Student: The target is YdaD, a transposase from Actinomycetes, or possibly one domain of it. What is its site like?

Tutor: It is a helical surface mixing arginines and acidic residues with nonpolar side chains. All structures and binding outcomes here are computed predictions, not measurements.

Student: The target sequence is: MDLSFFQSQTAQKLRAEGRAEGREEGREEGRAQARREDVLLLLDHRGVEVSEEERERVAGCRDLGTLDVWFARAVTAASAAEVLAGEVG

The starting binder, a nanobody numbered sequentially, is: QVQLVESGGGLVQAGGSLRLSCAASRSDVLTLYMGWYRQAPGKQRELVADIYLFGHTDYADSVKGRFTIARDNAKNTAYLQMNSLKPEDTAVYYCNALIVSGGSAKLWGQGTQVTVSS

Structure prediction before any mutation:
């Protein structure tokens, strides 16, 4: 796995550009929102297509454990379906 | 094997500052998020601050405006700047991270004591 992009100034710039929403949702929901946003940003950066249904599934997930699994999968998955495959809790 | 290495704790008077560091022990891993929890005697461990791969941050209400979290992705390191410390900030602070290096793992540091005297 080539980590150089994610450790680079380009990844830091994406952080600066992508931050606006979610701040007033309360603490637990804010953490879930951060994970949802990062999963989708990662897939978008990698050029992985995300259908509207898949995007809605990510947007509706409130379980931090599930979001962590999807986030980790989004690093290397070939498709959004692969990211969202199965239930993780 | 990856470990989280914490530093920066100690004893400080109320109103003072401390800076905590948490570094992944290997450079060939990706840290998806890093943050701190804290646990005071007789209390449950609570989130203090998180920072995510793409820069989103989250803070406990009790520390907003006083604590700032930042990360250095090249070093797989997060920093927690703690200003305007109060005796109620006294706790063991634990670094937490989600790491990817082939598989994924949630890791905890060993904890660092922060003591704020009045």
């Amino acid at each position: 796995m080539d980590l150089s992009f994610f450790q680079s100034q380009t990844a830091q710039k994406l952080r600066a550009e992508g931050r606006a929403e979610g701040r007033e949702e309360g603490r637990e929901e804010g953490r879930a929102q951060a994970r949802r946003e990062d999963v989708l940003l990662l897939l978008d950066h990698r050029g992985v297509e995300v259908s509207e249904e898949e995007r809605e599934r990510v947007a509706g997930c409130r379980d931090l454990g599930t979001l962590d699994v999807w986030f980790a999968r989004a690093v290397t998955a070939a498709s959004a379906a692969e990211v969202l495959a199965g239930e993780v809790g | 094997q990856v470990q989280l290495v914490e530093s920066g704790g100690g004893l400080v008077q109320a109103g003072g500052s401390l800076r905590l560091s948490c570094a992944a022990s290997r450079s060939d891993v990706l840290t998806l998020y890093m943050g701190w929890y804290r646990q005071a005697p007789g209390k449950q461990r609570e989130l203090v601050a998180d920072i995510y791969l793409f820069g989103h941050t989250d803070y406990a209400d009790s520390v907003k405006g006083r604590f700032t979290i930042a990360r250095d992705n090249a070093k797989n390191t997060a920093y927690l700047q703690m200003n305007s410390l109060k005796p109620e900030d006294t706790a063991v602070y634990y670094c937490n991270a989600l790491i990817v290096s082939g598989g994924s793992a949630k890791l905890w540091g060993q904890g660092t004591q922060v003591t704020v005297s009045s």

Each step is compared with the parent, the best design so far. Binder Tyr59, in CDR2, just brushes target Arg27. Is binding lost with Tyr59Phe?

Tutor: No, it's predicted to be preserved. Phe59 makes no steady contact, so the hydroxyl seems dispensable. The parent stays.

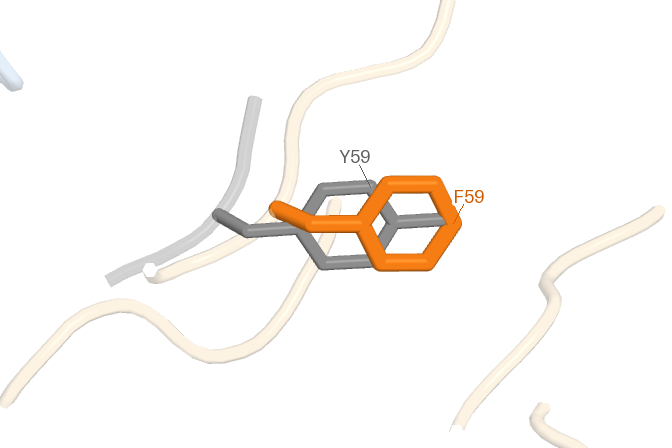
Tyr59Phe, with no target residue close enough to draw; close-ups show old side chains in gray, new ones in orange and target residues in blue. Each close-up shows one of several predicted models, with close polar atoms joined by dashes; the text counts only contacts that most of the models share.

Student: In CDR2, Asp50 grazes target Arg31 and Arg35, while Leu53 touches target Phe6 and hydrogen-bonds through its backbone to Asp38. CDR3's Gly102 has no steady partner. Is Asp50Trp + Leu53Arg + Gly102Trp something I'd regret ordering, binding-wise?

Tutor: Probably; predicted binding gets far worse, with no reliable placement on the target. Added bulk, or positive charge near so many arginines, could be responsible, but no replacement can be singled out.

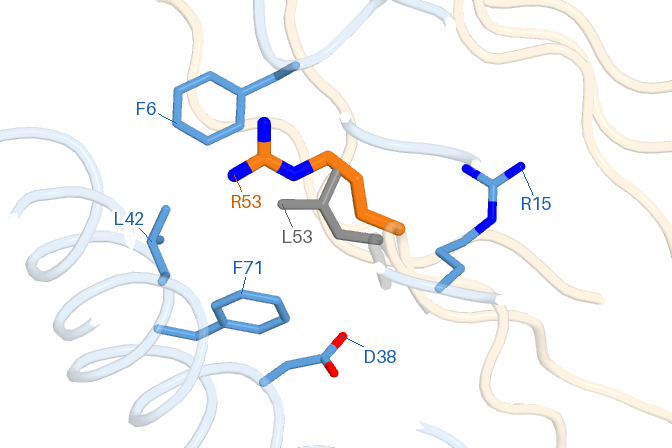
Leu53Arg overlaid on the parent's pose, near target Phe6, Arg15, Asp38, Leu42 and Phe71.

Student: Ser101, in CDR3, has no steady contact. If we swap in Ser101Gln, does the binder hold on any differently?

Tutor: Not really; the predicted hold is the same. Gln101 finds no partner either, and binder Asn73 slips off target Gln7 at no evident cost.

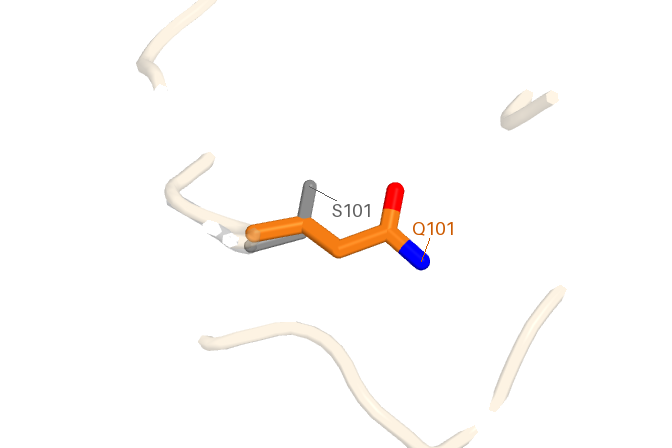
Ser101Gln, with no target residue close enough to draw.

Student: Phe54, in CDR2, nestles among target Leu14, Arg15, Asp38, Leu41 and Leu42. Is binding lost with Phe54Leu?

Tutor: Yes, predicted binding declines sharply, and the pose becomes uncertain. Leucine is still hydrophobic, so this leucine-lined patch probably needs the ring's size and flat shape.

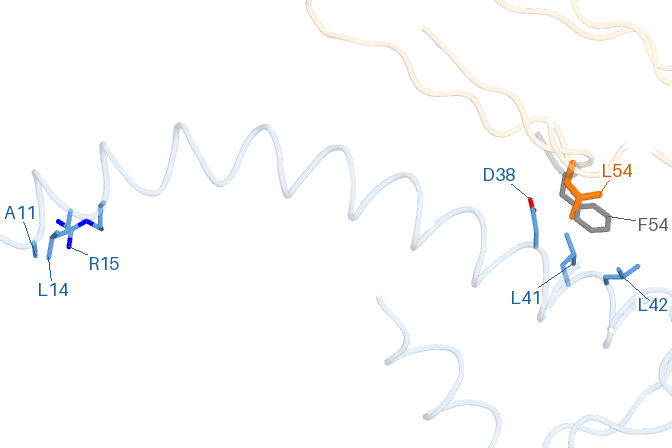
Phe54Leu among target Leu14, Arg15, Asp38, Leu41 and Leu42.

Student: Beside that ring, Gly55 skims target Arg15 and Arg19, and CDR3's Ser104 skims target Ala72. Would I regret ordering Phe54Leu + Gly55Ala + Ser104Ala?

Tutor: Probably; binding is predicted to be far worse, with no trustworthy pose. Phe54Leu is enough to do that alone, so we learn only that the alanines don't rescue it.

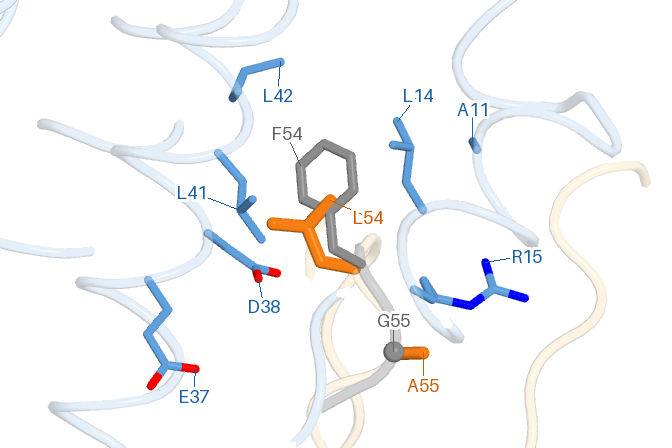
Phe54Leu and Gly55Ala overlaid on the parent's pose, near target Leu14, Arg15, Asp38, Leu41 and Leu42.

Student: Leu30, in CDR1, rests against target Leu3, Phe6 and Val75. Phe54 has its patch, and Ser101 is free. Does Leu30Trp + Phe54Tyr + Ser101Glu change the hold?

Tutor: Yes, the predicted hold is much weaker, and no pose is convincing. Tryptophan might crowd its neighbors, or tyrosine might bury a hydroxyl against leucines, but these effects aren't separated.

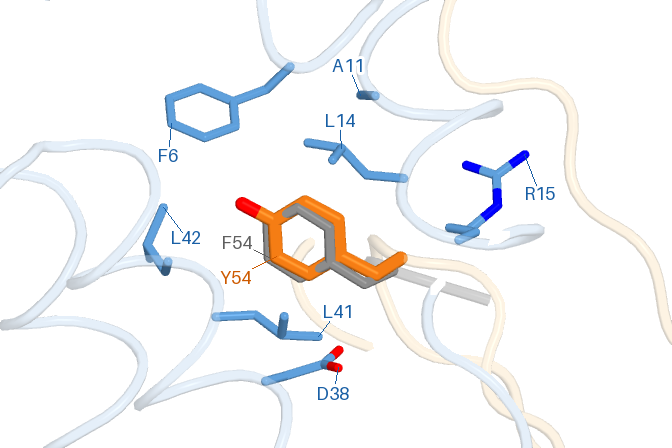
Phe54Tyr overlaid on the parent's pose, near target Leu14, Arg15, Asp38, Leu41 and Leu42.

Student: Leu32, in CDR1, lies against target Phe71, Ala72 and Val75. Phe54 and Tyr59 sit as before. Is binding lost with Leu32Ile + Phe54Thr + Tyr59His?

Tutor: Yes, predicted binding falls steeply, leaving the placement unclear. Losing the Phe54 ring is a likely cause, though the other replacements may contribute.

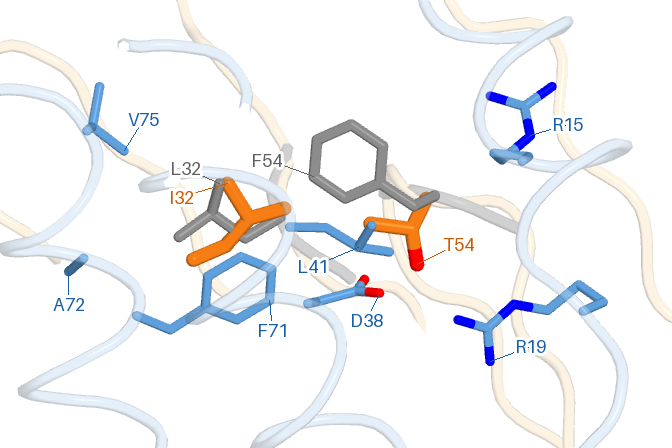
Phe54Thr and Leu32Ile overlaid on the parent's pose, with target Asp38, Leu41, Phe71, Ala72 and Val75.

Student: Back at the unpartnered Ser101, is Ser101Val an order I'd regret?

Tutor: Not really; predicted binding is unchanged. Valine, like glutamine, makes no lasting contact, so this position seems to matter little.

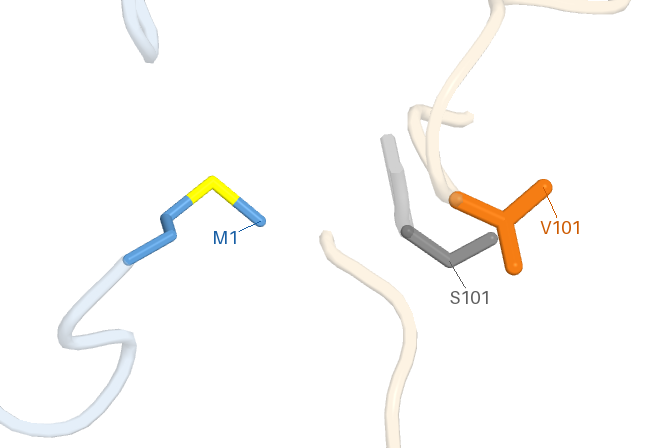
Ser101Val near target Met1.

Student: His56, in CDR2, hydrogen-bonds to target Arg19 and touches Ala34. If we swap in His56Met, does the binder hold on differently?

Tutor: Yes, it's predicted to lose much of its hold, and no dependable pose emerges. Methionine is a poor hydrogen-bonder, and these charged surroundings probably favor a polar side chain.

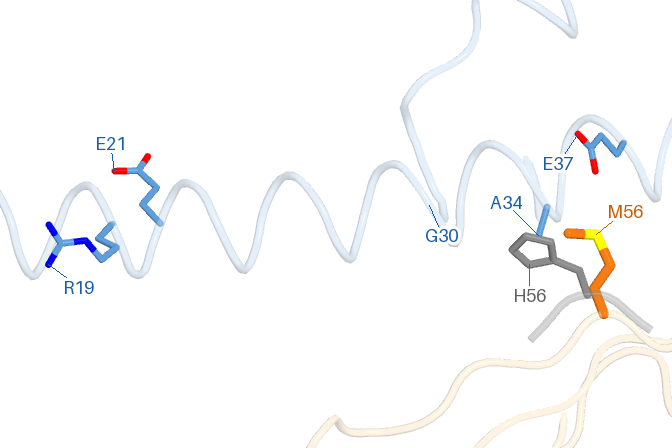
His56Met near target Arg19, Glu21, Ala34 and Glu37.

Student: Gly55 only skims target Arg15 and Arg19. Is binding lost with Gly55Leu?

Tutor: Yes, predicted binding declines, and the pose is in doubt. Such light contacts don't explain it; perhaps the loop needs glycine's flexibility or lacks room.

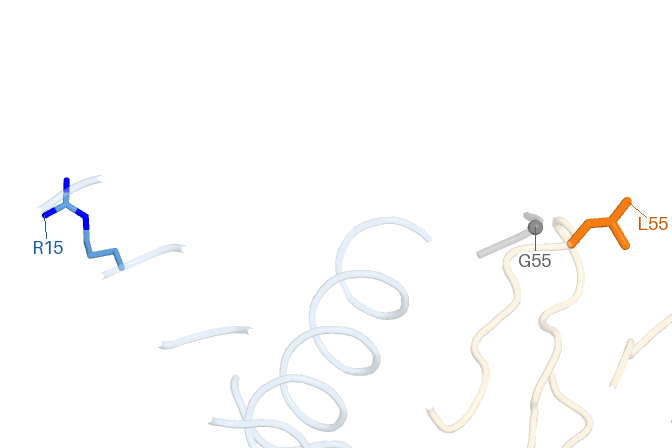
Gly55Leu beside target Arg15.

Student: Tyr33, in CDR1, leans on target Arg35 and Asp68 and hydrogen-bonds to both. Would I regret ordering Tyr33Gln?

Tutor: Not really; predicted binding is about unchanged. Yet Gln33 has no steady contact, and binder Tyr52 leaves target Ala34. Binder Phe54 now reaches target Phe71, which may compensate. The parent keeps its tyrosine.

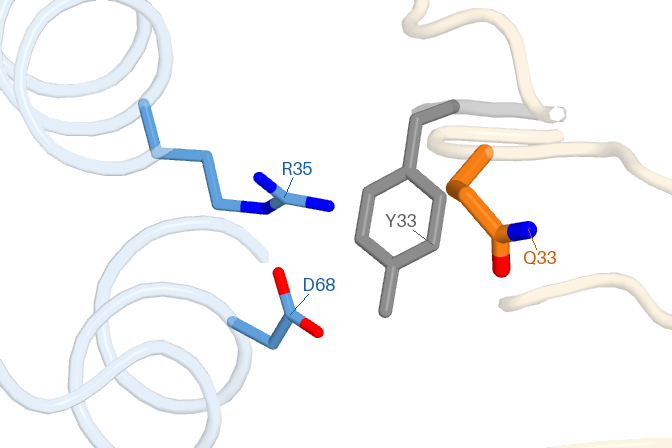
Tyr33Gln with target Arg35 and Asp68.

Student: Leu53 meets target Phe6 and Asp38, CDR2's Asp58 lies against target Arg31, and Ser101 is free. Does Leu53Asn + Asp58Arg + Ser101Asn alter the hold?

Tutor: Yes, the predicted hold weakens, without a reliable pose. Arg58 could repel target Arg31, and Asn53 gives up nonpolar surface, but neither is tested alone.

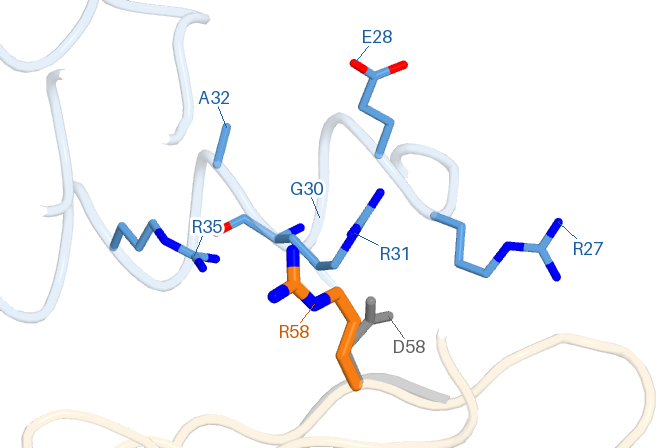
Asp58Arg overlaid on the parent's pose, near target Arg27, Glu28, Arg31 and Arg35.

Student: Leu98, in CDR3, touches target Asp68. Is binding lost with Leu98Phe?

Tutor: No, the prediction is a gain. Phe98 keeps that contact and extends to target Ala72, although binder Leu32 leaves target Val75. The broader ring probably covers the helix better beside the small alanine. This becomes the parent.

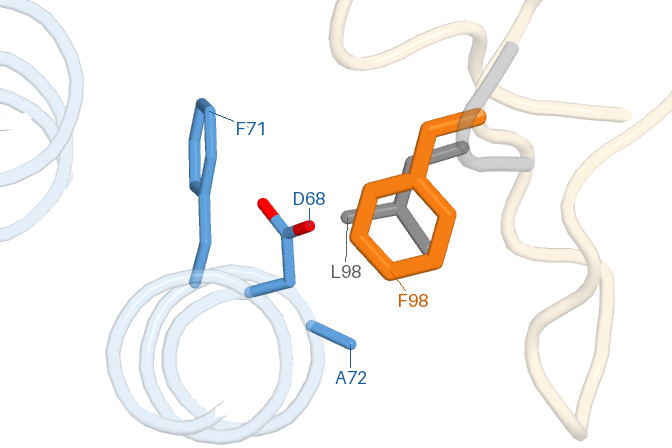
Leu98Phe with target Asp68, Phe71 and Ala72.

Student: In this parent, His56 lies against target Arg15, Arg19 and Ala34. Is His56Arg something I'd regret ordering?

Tutor: No, it improves predicted binding. Arg56 leaves the target arginines, keeps Ala34 and forms a salt bridge with target Glu37. Methionine is also long but uncharged, so the charge pairing likely matters. Arg56 joins Phe98 in the parent.

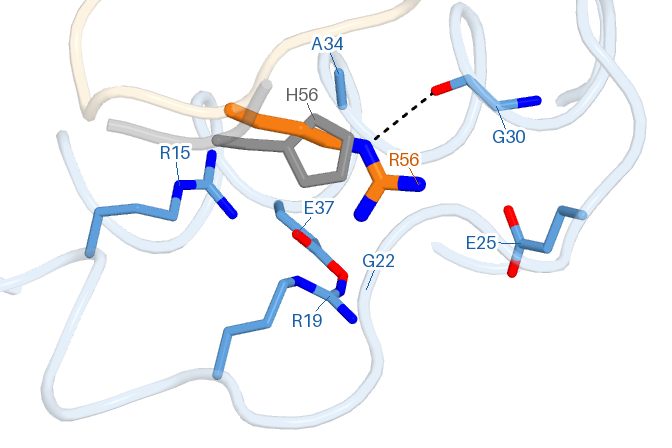
His56Arg near target Arg15, Arg19, Ala34 and Glu37.

Student: Lys106, in CDR3, forms a salt bridge with target Asp68. If we swap in Lys106His, does the binder hold on differently?

Tutor: Not really; it's predicted to hold as before. His106 touches the same aspartate and hydrogen-bonds to it, apparently an adequate substitute. The parent is unchanged.

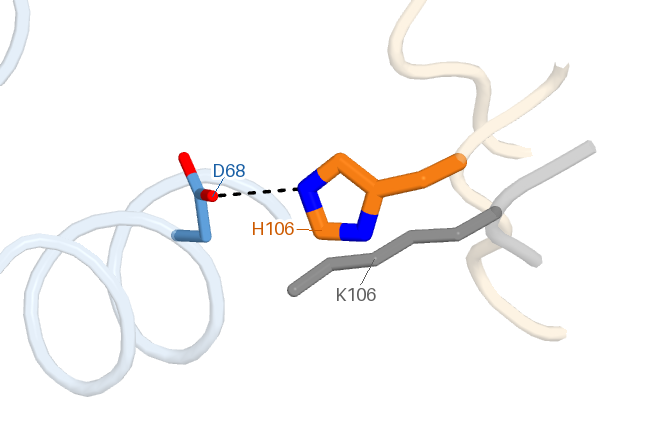
Lys106His beside target Asp68.

Student: Tyr33 still hydrogen-bonds to target Arg35 and Asp68, and now touches Phe71 too. Is binding lost with Tyr33Ser?

Tutor: Yes, predicted binding drops steeply. Ser33 only grazes target Arg35. Binder Leu53 also loses its bond to target Asp38, and Arg56 its bridge to target Glu37. Since glutamine is tolerated in an earlier parent, serine may simply be too small, or this parent may depend more on the ring.

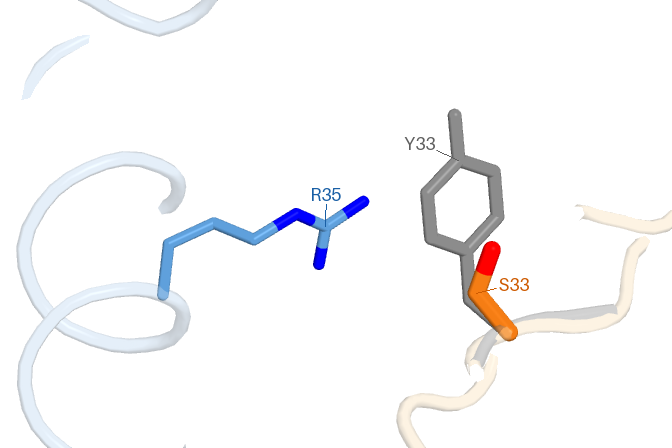
Tyr33Ser with target Arg35, the parent overlaid on the variant's pose.

Student: Leu32 now rests on target Phe71 and Ala72. Would I regret ordering Leu32Val?

Tutor: Probably; predicted binding gets far worse. Val32 keeps only Phe71, and binder Leu53 again loses its backbone bond to target Asp38. The shorter side chain, branched close to the backbone, likely fits this surface poorly and unsettles CDR2.

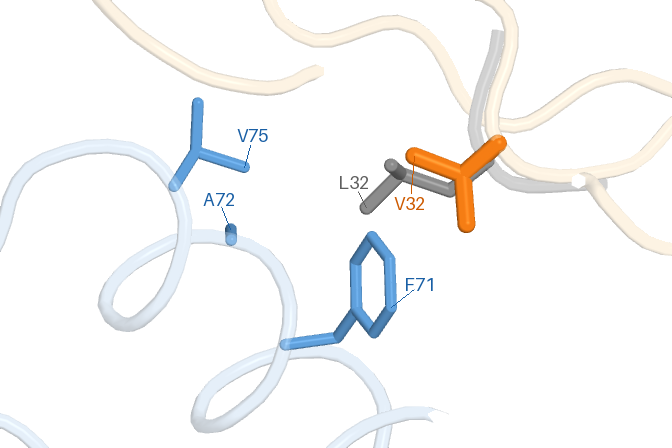
Leu32Val with target Phe71, Ala72 and Val75.

Student: Tyr52, in CDR2, touches target Ala34 and hydrogen-bonds to Arg35. Ser104 skims target Ala72, and Lys106 pairs with target Asp68. Does Tyr52Gly + Ser104Pro + Lys106His change the hold?

Tutor: Yes, it's predicted to hold on better, and becomes the parent. Gly52 just brushes target Asp38, Pro104 settles against Ala72, and His106 hydrogen-bonds to Asp68. Binder Asp50 gains a salt bridge with target Arg35, while Tyr33 loses its bond to that arginine and Val100 leaves target Val75.

Removing the tyrosine may let Asp50 reach its partner, and proline may stiffen CDR3. Lys106His alone is neutral, but the credit can't be divided further.

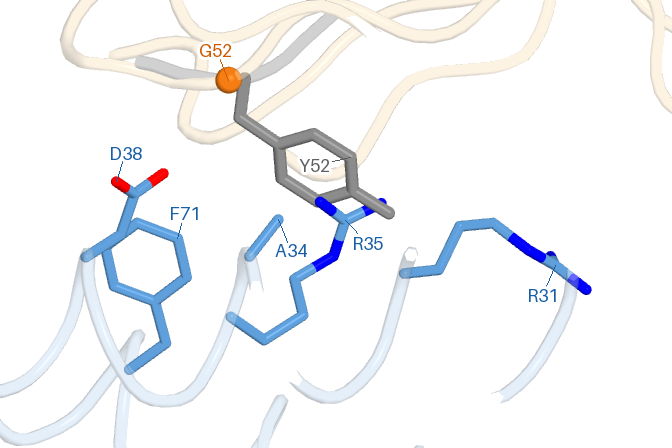
Tyr52Gly near target Arg31, Ala34, Arg35, Asp38 and Phe71.

Student: Phe98 covers target Asp68 and Ala72. Is binding lost with Phe98Asn?

Tutor: Yes, predicted binding declines sharply. Asn98 hydrogen-bonds to Asp68 but gives up Ala72. Binder Tyr33 shifts from target Asp68 to Asp38, and Leu47 leaves target Arg27. Binder Asp50 and Phe54 gain target Arg31 and Phe71, respectively, without making up the loss. Taken with leucine's result, this suggests the position needs nonpolar bulk more than a hydrogen bond.

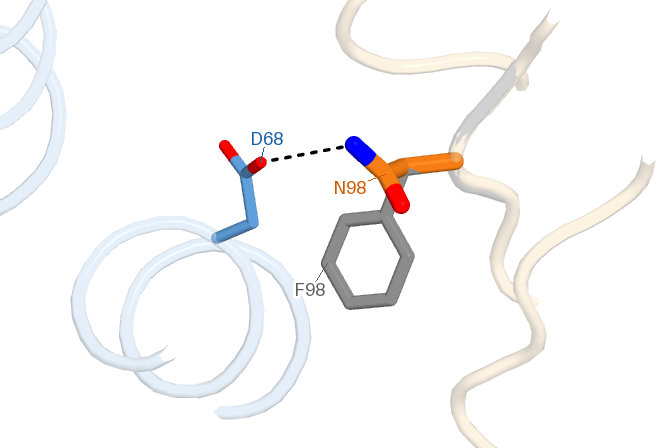
Phe98Asn beside target Asp68, the parent overlaid on the variant's pose.

Student: Which design is best overall?

Tutor: The one carrying Tyr52Gly + His56Arg + Leu98Phe + Ser104Pro + Lys106His. It is predicted to bind far better than the start, with a confidently modelled interface.

Its sequence is: QVQLVESGGGLVQAGGSLRLSCAASRSDVLTLYMGWYRQAPGKQRELVADIGLFGRTDYADSVKGRFTIARDNAKNTAYLQMNSLKPEDTAVYYCNAFIVSGGPAHLWGQGTQVTVSS

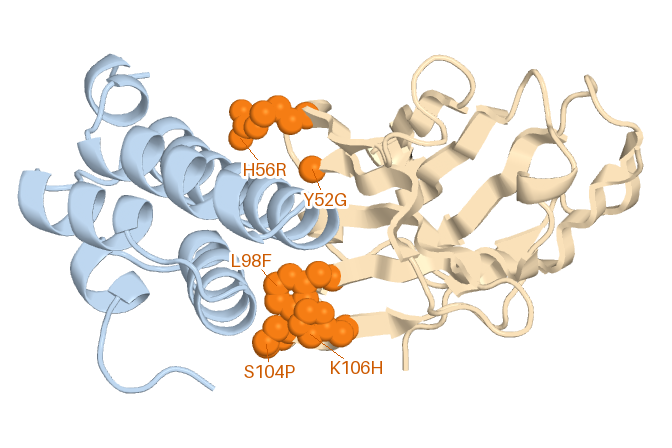
The final complex, with the target pale blue, the binder pale orange and side chains that differ from the start as orange spheres.

Student: So what does this target want from a binder?

Tutor: The predictions favor nonpolar side chains of the right shape: Phe54 against target Leu41 and Leu42, Leu32 against target Phe71, and Phe98 across target Asp68 and Ala72. Position 33 needs some size, with tyrosine retained.

Around these, they favor complementary polar partners: Arg56 for target Glu37, lysine or histidine at 106 for target Asp68, and, in the best design, Asp50 for target Arg35 and the Leu53 backbone for target Asp38. Gly52 and Pro104 are supported only as part of their combination, while positions 59 and 101 tolerate the single replacements tried.

They argue against shrinking Leu32 or Phe54, serine at 33, bulk at 55, an uncharged, nonpolar side chain at 56, and trading the ring at 98 for a small polar group.